# Substitutions in an antibody Fv against a Bacteroidota carboxypeptidase regulatory-like domain-containing protein

Target sequence: MRKLILLITLISLLGTVQAQKQGIQGQVFWVSGDQMPILIPEKAITPQQGIVREVYIYNAATLKDATQQDGFFSEIQTTLVAKVLSSADGSFKVKLPEGKYSVFVKEDKGLFANLYDGNGCINCITVKPRKYSWITLAVDYQAAY

Starting Fv: VH: QVQLQESGPGLVKPSETLSLTCTVSGFLVILAQWHWVRQAPGKGLEWLGVIYQNGDTNYNTPFTSRLTISVDTSKNQFSLKLSSVTAADTAVYYCAREREQYLDHWGQGTLVTVSS VL: EIVLTQSPDFQSVTPKEKVTITCRASQSDIYYLHWYQQKPDQSPKLLIKHNSNLLSGIPSRFSGSGSGTDFTLTINSLEAEDAATYYCQQFKNDIWTFGQGTKLEIK

The target is a carboxypeptidase regulatory-like domain-containing protein from Bacteroidota. In the starting model, both the heavy chain (HC) and the light chain (LC) meet a target loop running from Asn114 to Gly118. HC also reaches the target strand carrying Thr136 and Ala138, along with Asp140 and Tyr145 beyond it, while LC rests against the target's helical Leu63 and Lys64.

All structures and binding effects here are computed, and none has been measured. Numbering is sequential along each chain. Each mutant is compared with the parent sequence, meaning the best design up to that point.

## HC p.Arg99Tyr + HC p.Glu100Asp + LC p.Lys49Phe

In CDR-H3, HC Arg99 forms a salt bridge with target Asp140, and HC Glu100 lies against target Asn114 and Tyr116. Framework LC Lys49 grazes target Asp70. The predicted effect of these three substitutions on binding is a reduction, so the parent sequence stays.

The mutant cannot be placed reliably on the target, leaving no contacts to interpret. Losing the salt bridge is a plausible cost, but no single substitution can be blamed.

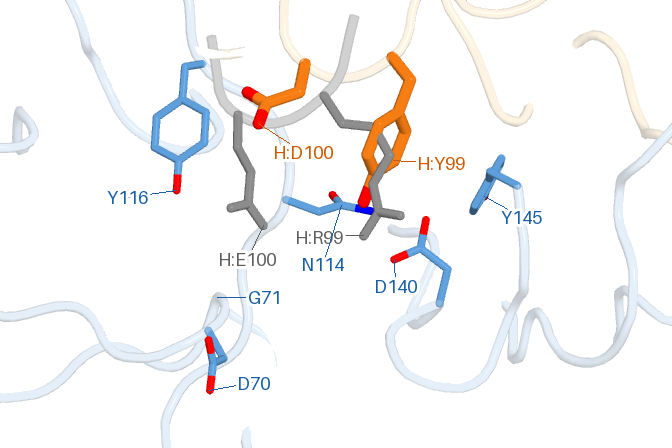
HC p.Arg99Tyr + HC p.Glu100Asp, with old side chains in gray, new ones in orange and target residues, including Asn114, Tyr116 and Asp140, in blue. Throughout, dashed lines are the polar contacts of just the one model drawn; only those that persist from model to model count as bonds in the text.

## HC p.Glu98His

HC Glu98, in CDR-H3, makes only glancing contact with target Leu115. This mutant should bind far more avidly than the parent sequence, and it is carried forward.

The histidine merely brushes target Leu115 and Tyr116, but nearby HC Glu100 gains hydrogen bonding to Tyr116, including a backbone pairing. HC Gln53 loses its packing with Leu115. The benefit may be indirect, with removal of a negative charge letting CDR-H3 settle against the target loop.

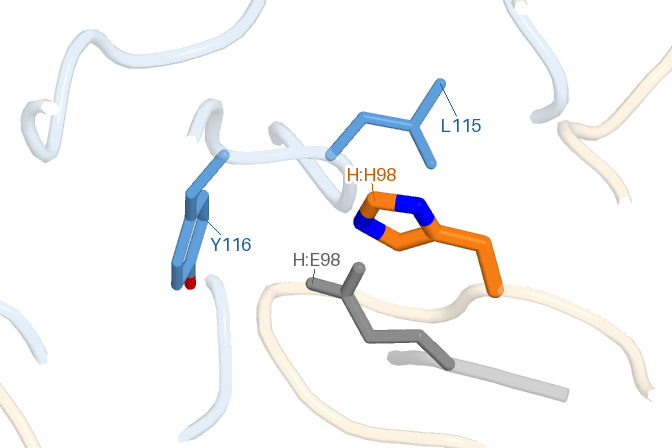
HC p.Glu98His beside target Leu115 and Tyr116.

## LC p.Lys92His

Let's talk about LC p.Lys92His, in CDR-L3, where the lysine just reaches target Gly118. It isn't predicted to change binding appreciably, and the lysine stays.

Histidine makes the same faint contact, which suggests that neither side chain contributes much.

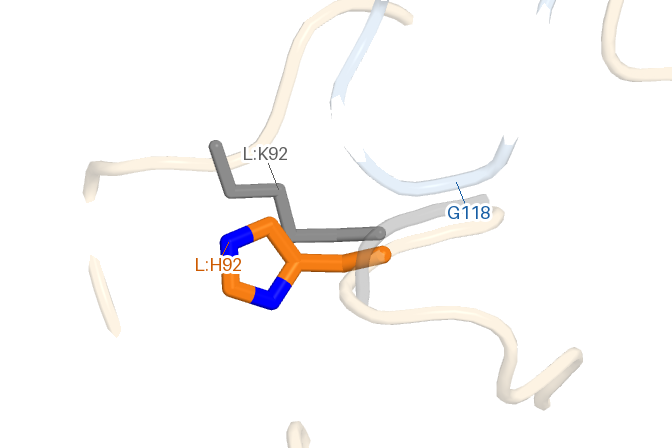
LC p.Lys92His beside target Gly118.

## LC p.His50Ile

LC His50, in CDR-L2, skims target Gln68 and Tyr116. The computed effect of isoleucine on binding, judged against the parent sequence, is a large reduction, and it is dropped.

Isoleucine finds no consistent target contact. HC Glu100 loses a hydrogen bond to target Tyr116 and HC Gln101 loses one to the target Asp117 backbone, although LC Asp94 gains one to the target Gly118 backbone. Perhaps a bulky, β-branched side chain here disturbs CDR-H3.

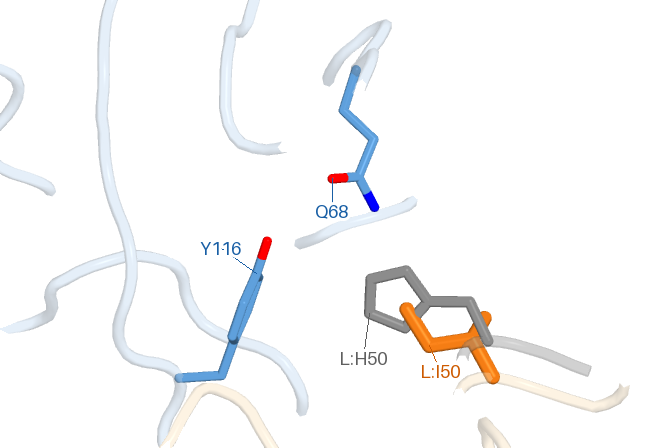
LC p.His50Ile with target Gln68 and Tyr116.

## HC p.Leu31Ile

HC Leu31, in CDR-H1, nestles against target Phe29, Gln48 and Ala138. The isoleucine mutant is expected to bind less avidly than the parent sequence, so leucine is retained.

Isoleucine keeps those partners and adds target Thr136. New packing also appears elsewhere, including HC Ser25 with target Ala44, while HC Glu100 loses a hydrogen bond to target Tyr116. These contacts don't readily explain the result, though branching next to the backbone may suit this position poorly.

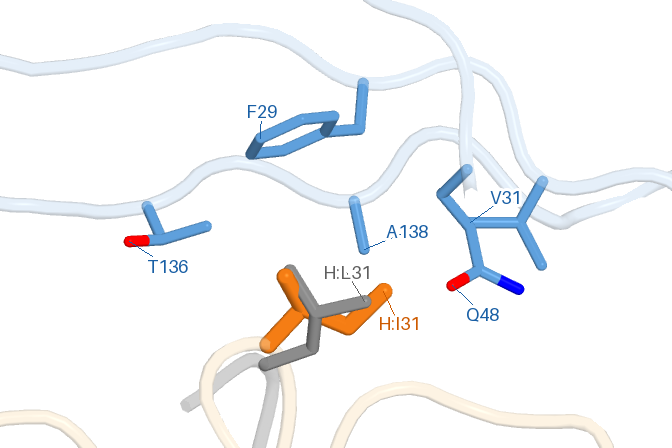
HC p.Leu31Ile among target Phe29, Val31, Gln48, Thr136 and Ala138.

## HC p.Gln33His

Consider HC p.Gln33His, in CDR-H1, where the glutamine now has only marginal contact with target Leu115. It is predicted to help binding and joins the parent sequence.

Histidine sits more fully against Leu115, and HC His98 gains a hydrogen bond to the target Tyr116 backbone. The flat ring probably offers the leucine a better packing surface. HC Glu100 loses its hydrogen bond to Tyr116 here too, so that loss alone is unlikely to explain the preceding setbacks.

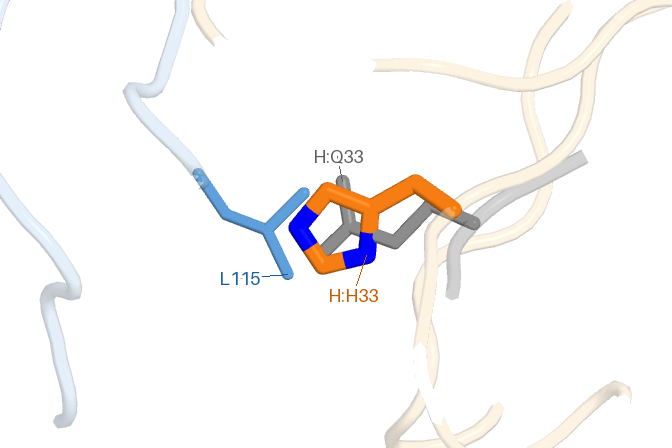
HC p.Gln33His beside target Leu115.

## HC p.Ile30Phe + HC p.His105Ile + LC p.Phe91Asn

HC Ile30 in CDR-H1 grazes target Thr136, HC His105 in CDR-H3 leans on target Tyr145, and LC Phe91 in CDR-L3 covers target Asp117 and Gly118. The modelled effect of the combination on binding is an improvement, and all three substitutions are carried forward.

HC Phe30 packs against target Phe29 and Thr136, HC Ile105 keeps the Tyr145 contact, and LC Asn91 only brushes the loop. LC Asn93 gains a hydrogen bond to target Asn119. On the other hand, LC Asp94 comes near the similarly charged target Asp117, and LC Lys49 loses a salt bridge with target Asp70. The added aromatic packing could outweigh these costs, but its contribution isn't isolated.

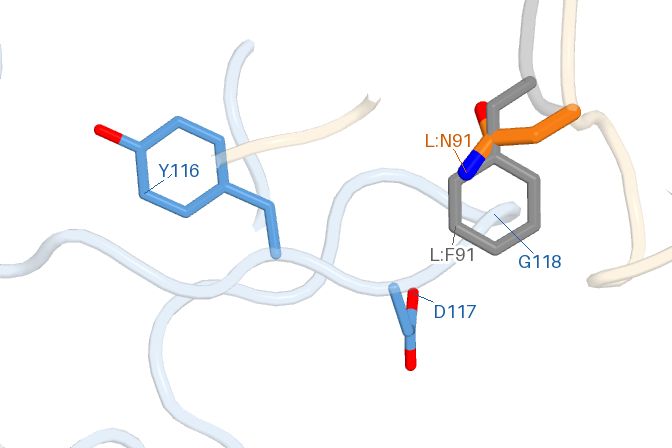
LC p.Phe91Asn with target Tyr116, Asp117 and Gly118.

## HC p.Leu31Tyr

HC Leu31 now contacts target Phe29, Gln48, Thr136 and Ala138. The tyrosine mutant is expected to bind about as well as the parent sequence, which stays unchanged.

Tyrosine trades target Gln48 for target Val31, and the backbones of HC Gly26 and Leu28 lose their hydrogen bonds to Gln48. New packing and lost polar contacts may roughly cancel.

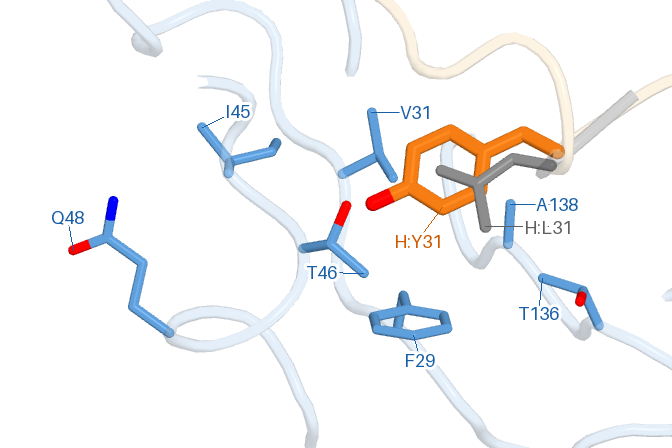
HC p.Leu31Tyr with target residues including Phe29, Val31 and Gln48.

## HC p.Leu31Phe

Now take HC p.Leu31Phe, which replaces the same leucine against target Phe29, Gln48, Thr136 and Ala138. It leaves predicted binding about the same and isn't kept.

Phenylalanine makes the same trade as tyrosine and loses the same hydrogen bonds. That points to the ring's bulk as the cause, with little role for the tyrosine hydroxyl.

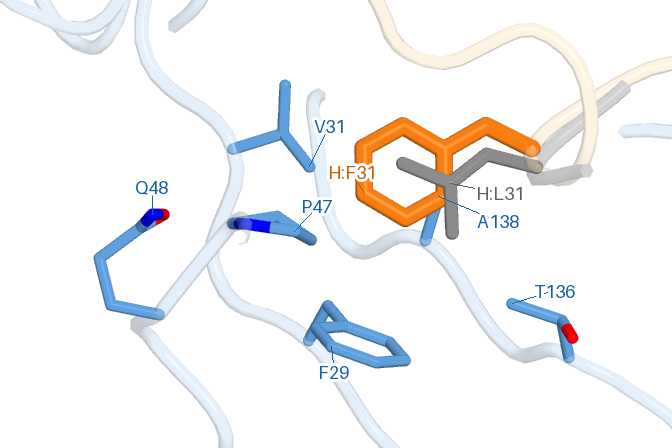
HC p.Leu31Phe with target residues including Phe29, Val31, Thr136 and Ala138.

## HC p.Gln101Ser

HC Gln101, in CDR-H3, rests on target Tyr116 and hydrogen bonds to the target Asp117 backbone. The predicted effect of serine on binding is neutral, and glutamine stays.

The shorter serine hardly reaches Tyr116 and lacks the Asp117 bond. Hydrogen bonds from HC His98 to target Tyr116 and from LC Asn93 to target Asn119 also disappear. The contacts don't explain why this costs so little.

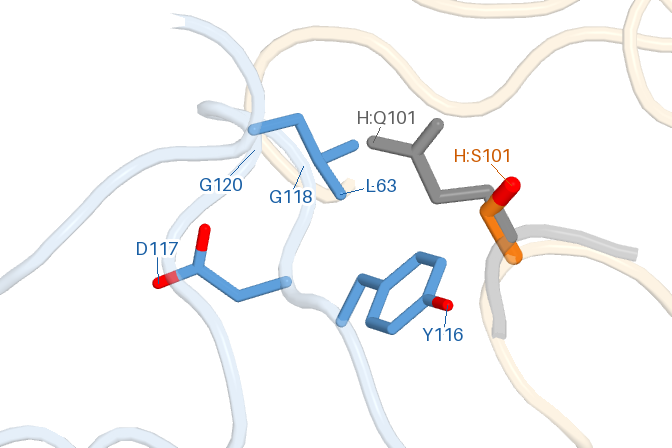
HC p.Gln101Ser with target residues including Tyr116, Asp117 and Gly118.

## LC p.His50Gly

In the current parent sequence, LC His50 only skims target Gln68. The glycine mutant is predicted to bind much as the parent does, and it isn't adopted.

Glycine has no lasting target contact, and nothing changes elsewhere. The histidine therefore looks dispensable, and isoleucine's penalty more likely comes from its own shape, although the two mutants have different parents.

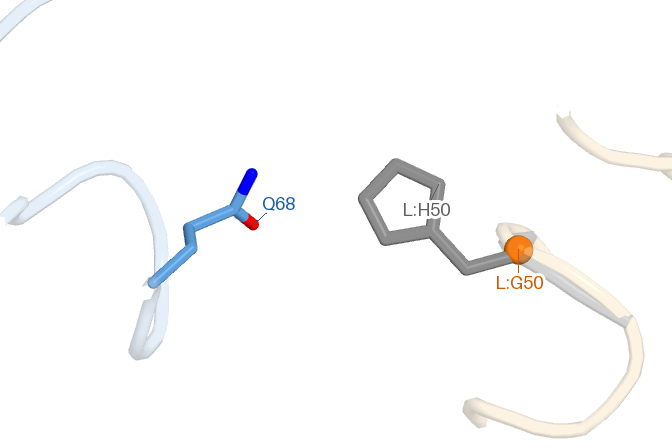
LC p.His50Gly beside target Gln68.

## LC p.Lys92Arg

Let's turn to LC p.Lys92Arg, where the lysine lightly touches target Gly118 and Asn119. It makes no real difference to computed binding, so lysine remains.

Arginine keeps both light contacts, while LC Asn93 loses its hydrogen bond to Asn119. As with histidine, this suggests a tolerant position at the rim.

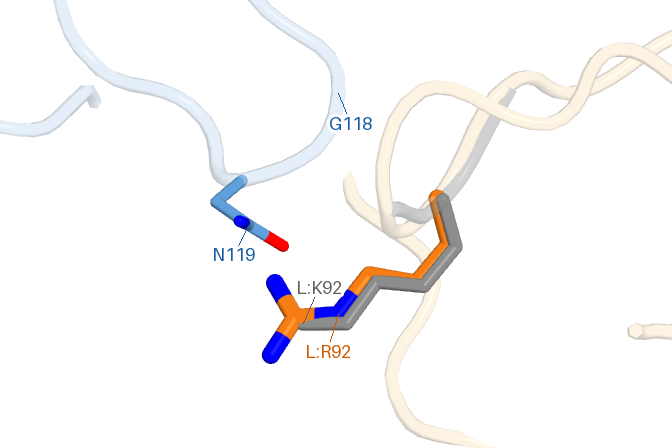
LC p.Lys92Arg with target Gly118 and Asn119.

## HC p.Glu100Gly

HC Glu100 pairs its backbone with those of target Asn114 and Tyr116 and also packs against both residues. The modelled effect of glycine on binding is a reduction, and glutamate is kept.

The backbone hydrogen bonds survive, but the packing goes. The side chain probably supplies useful contact surface, and glycine's flexibility may also make CDR-H3 costlier to hold in place.

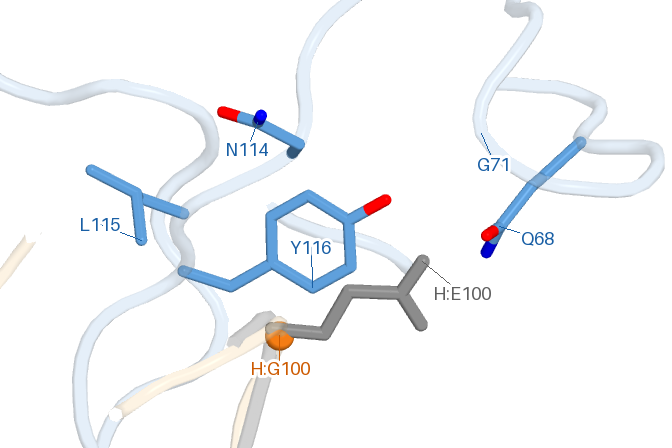
HC p.Glu100Gly with target residues including Asn114, Leu115 and Tyr116.

## HC p.His98Gln

HC His98 hydrogen bonds to the target Tyr116 backbone. The glutamine mutant is expected to bind about as avidly as the parent sequence, which is retained.

Glutamine loses that bond and only grazes target Leu115 and Tyr116. Since it resembles the original glutamate but is uncharged, this supports the idea that the earlier gain comes mainly from removing the charge.

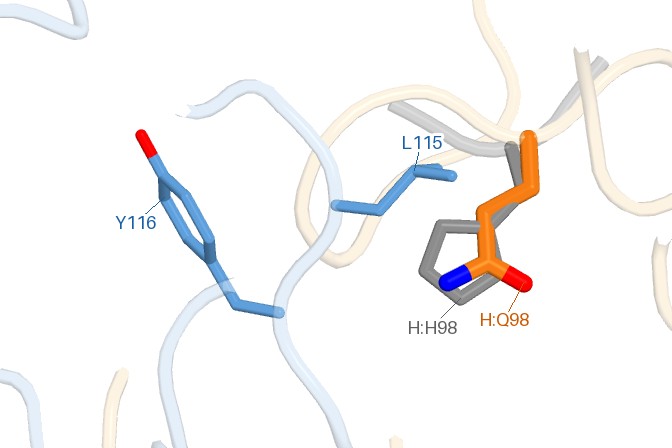
HC p.His98Gln beside target Leu115 and Tyr116.

## The resulting design

The best design carries HC p.Ile30Phe + HC p.Gln33His + HC p.Glu98His + HC p.His105Ile + LC p.Phe91Asn. It is predicted to bind far better than the starting Fv, and its interface is modelled with confidence.

Final Fv: VH: QVQLQESGPGLVKPSETLSLTCTVSGFLVFLAHWHWVRQAPGKGLEWLGVIYQNGDTNYNTPFTSRLTISVDTSKNQFSLKLSSVTAADTAVYYCARHREQYLDIWGQGTLVTVSS VL: EIVLTQSPDFQSVTPKEKVTITCRASQSDIYYLHWYQQKPDQSPKLLIKHNSNLLSGIPSRFSGSGSGTDFTLTINSLEAEDAATYYCQQNKNDIWTFGQGTKLEIK

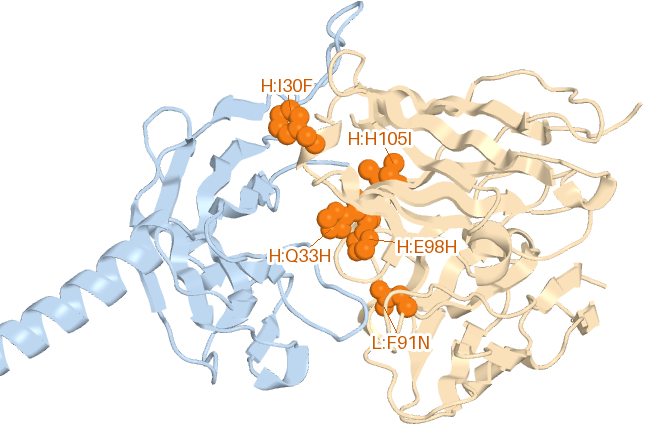
The whole final complex, with the target in pale blue, the binder in pale orange and side chains that differ from the start as orange spheres.

## What this target wants from a binder

The predictions favor a CDR-H3 that pairs its backbone with target Asn114 and Tyr116. That goes with an uncharged residue such as histidine or glutamine at HC 98, and a side chain long enough to pack at HC 100. Alongside, histidine is preferred to glutamine at HC 33, against target Leu115.

Around target Phe29, Thr136 and Ala138, the models favor hydrophobic packing, with leucine or an aromatic ring at HC 31. HC Phe30 fits here too, though it is tested only in combination. The best design also keeps HC Arg99 paired with target Asp140, surrounds target Tyr145 with HC Val2, Phe27, Arg97 and Ile105, and sets LC Tyr31 and Tyr32 against target Leu63.

LC 92 and HC 101 tolerate the substitutions tried, without predicted gain. The predictions argue against glutamate at HC 98, glycine at HC 100, isoleucine at HC 31 or LC 50, and the combination HC p.Arg99Tyr + HC p.Glu100Asp + LC p.Lys49Phe.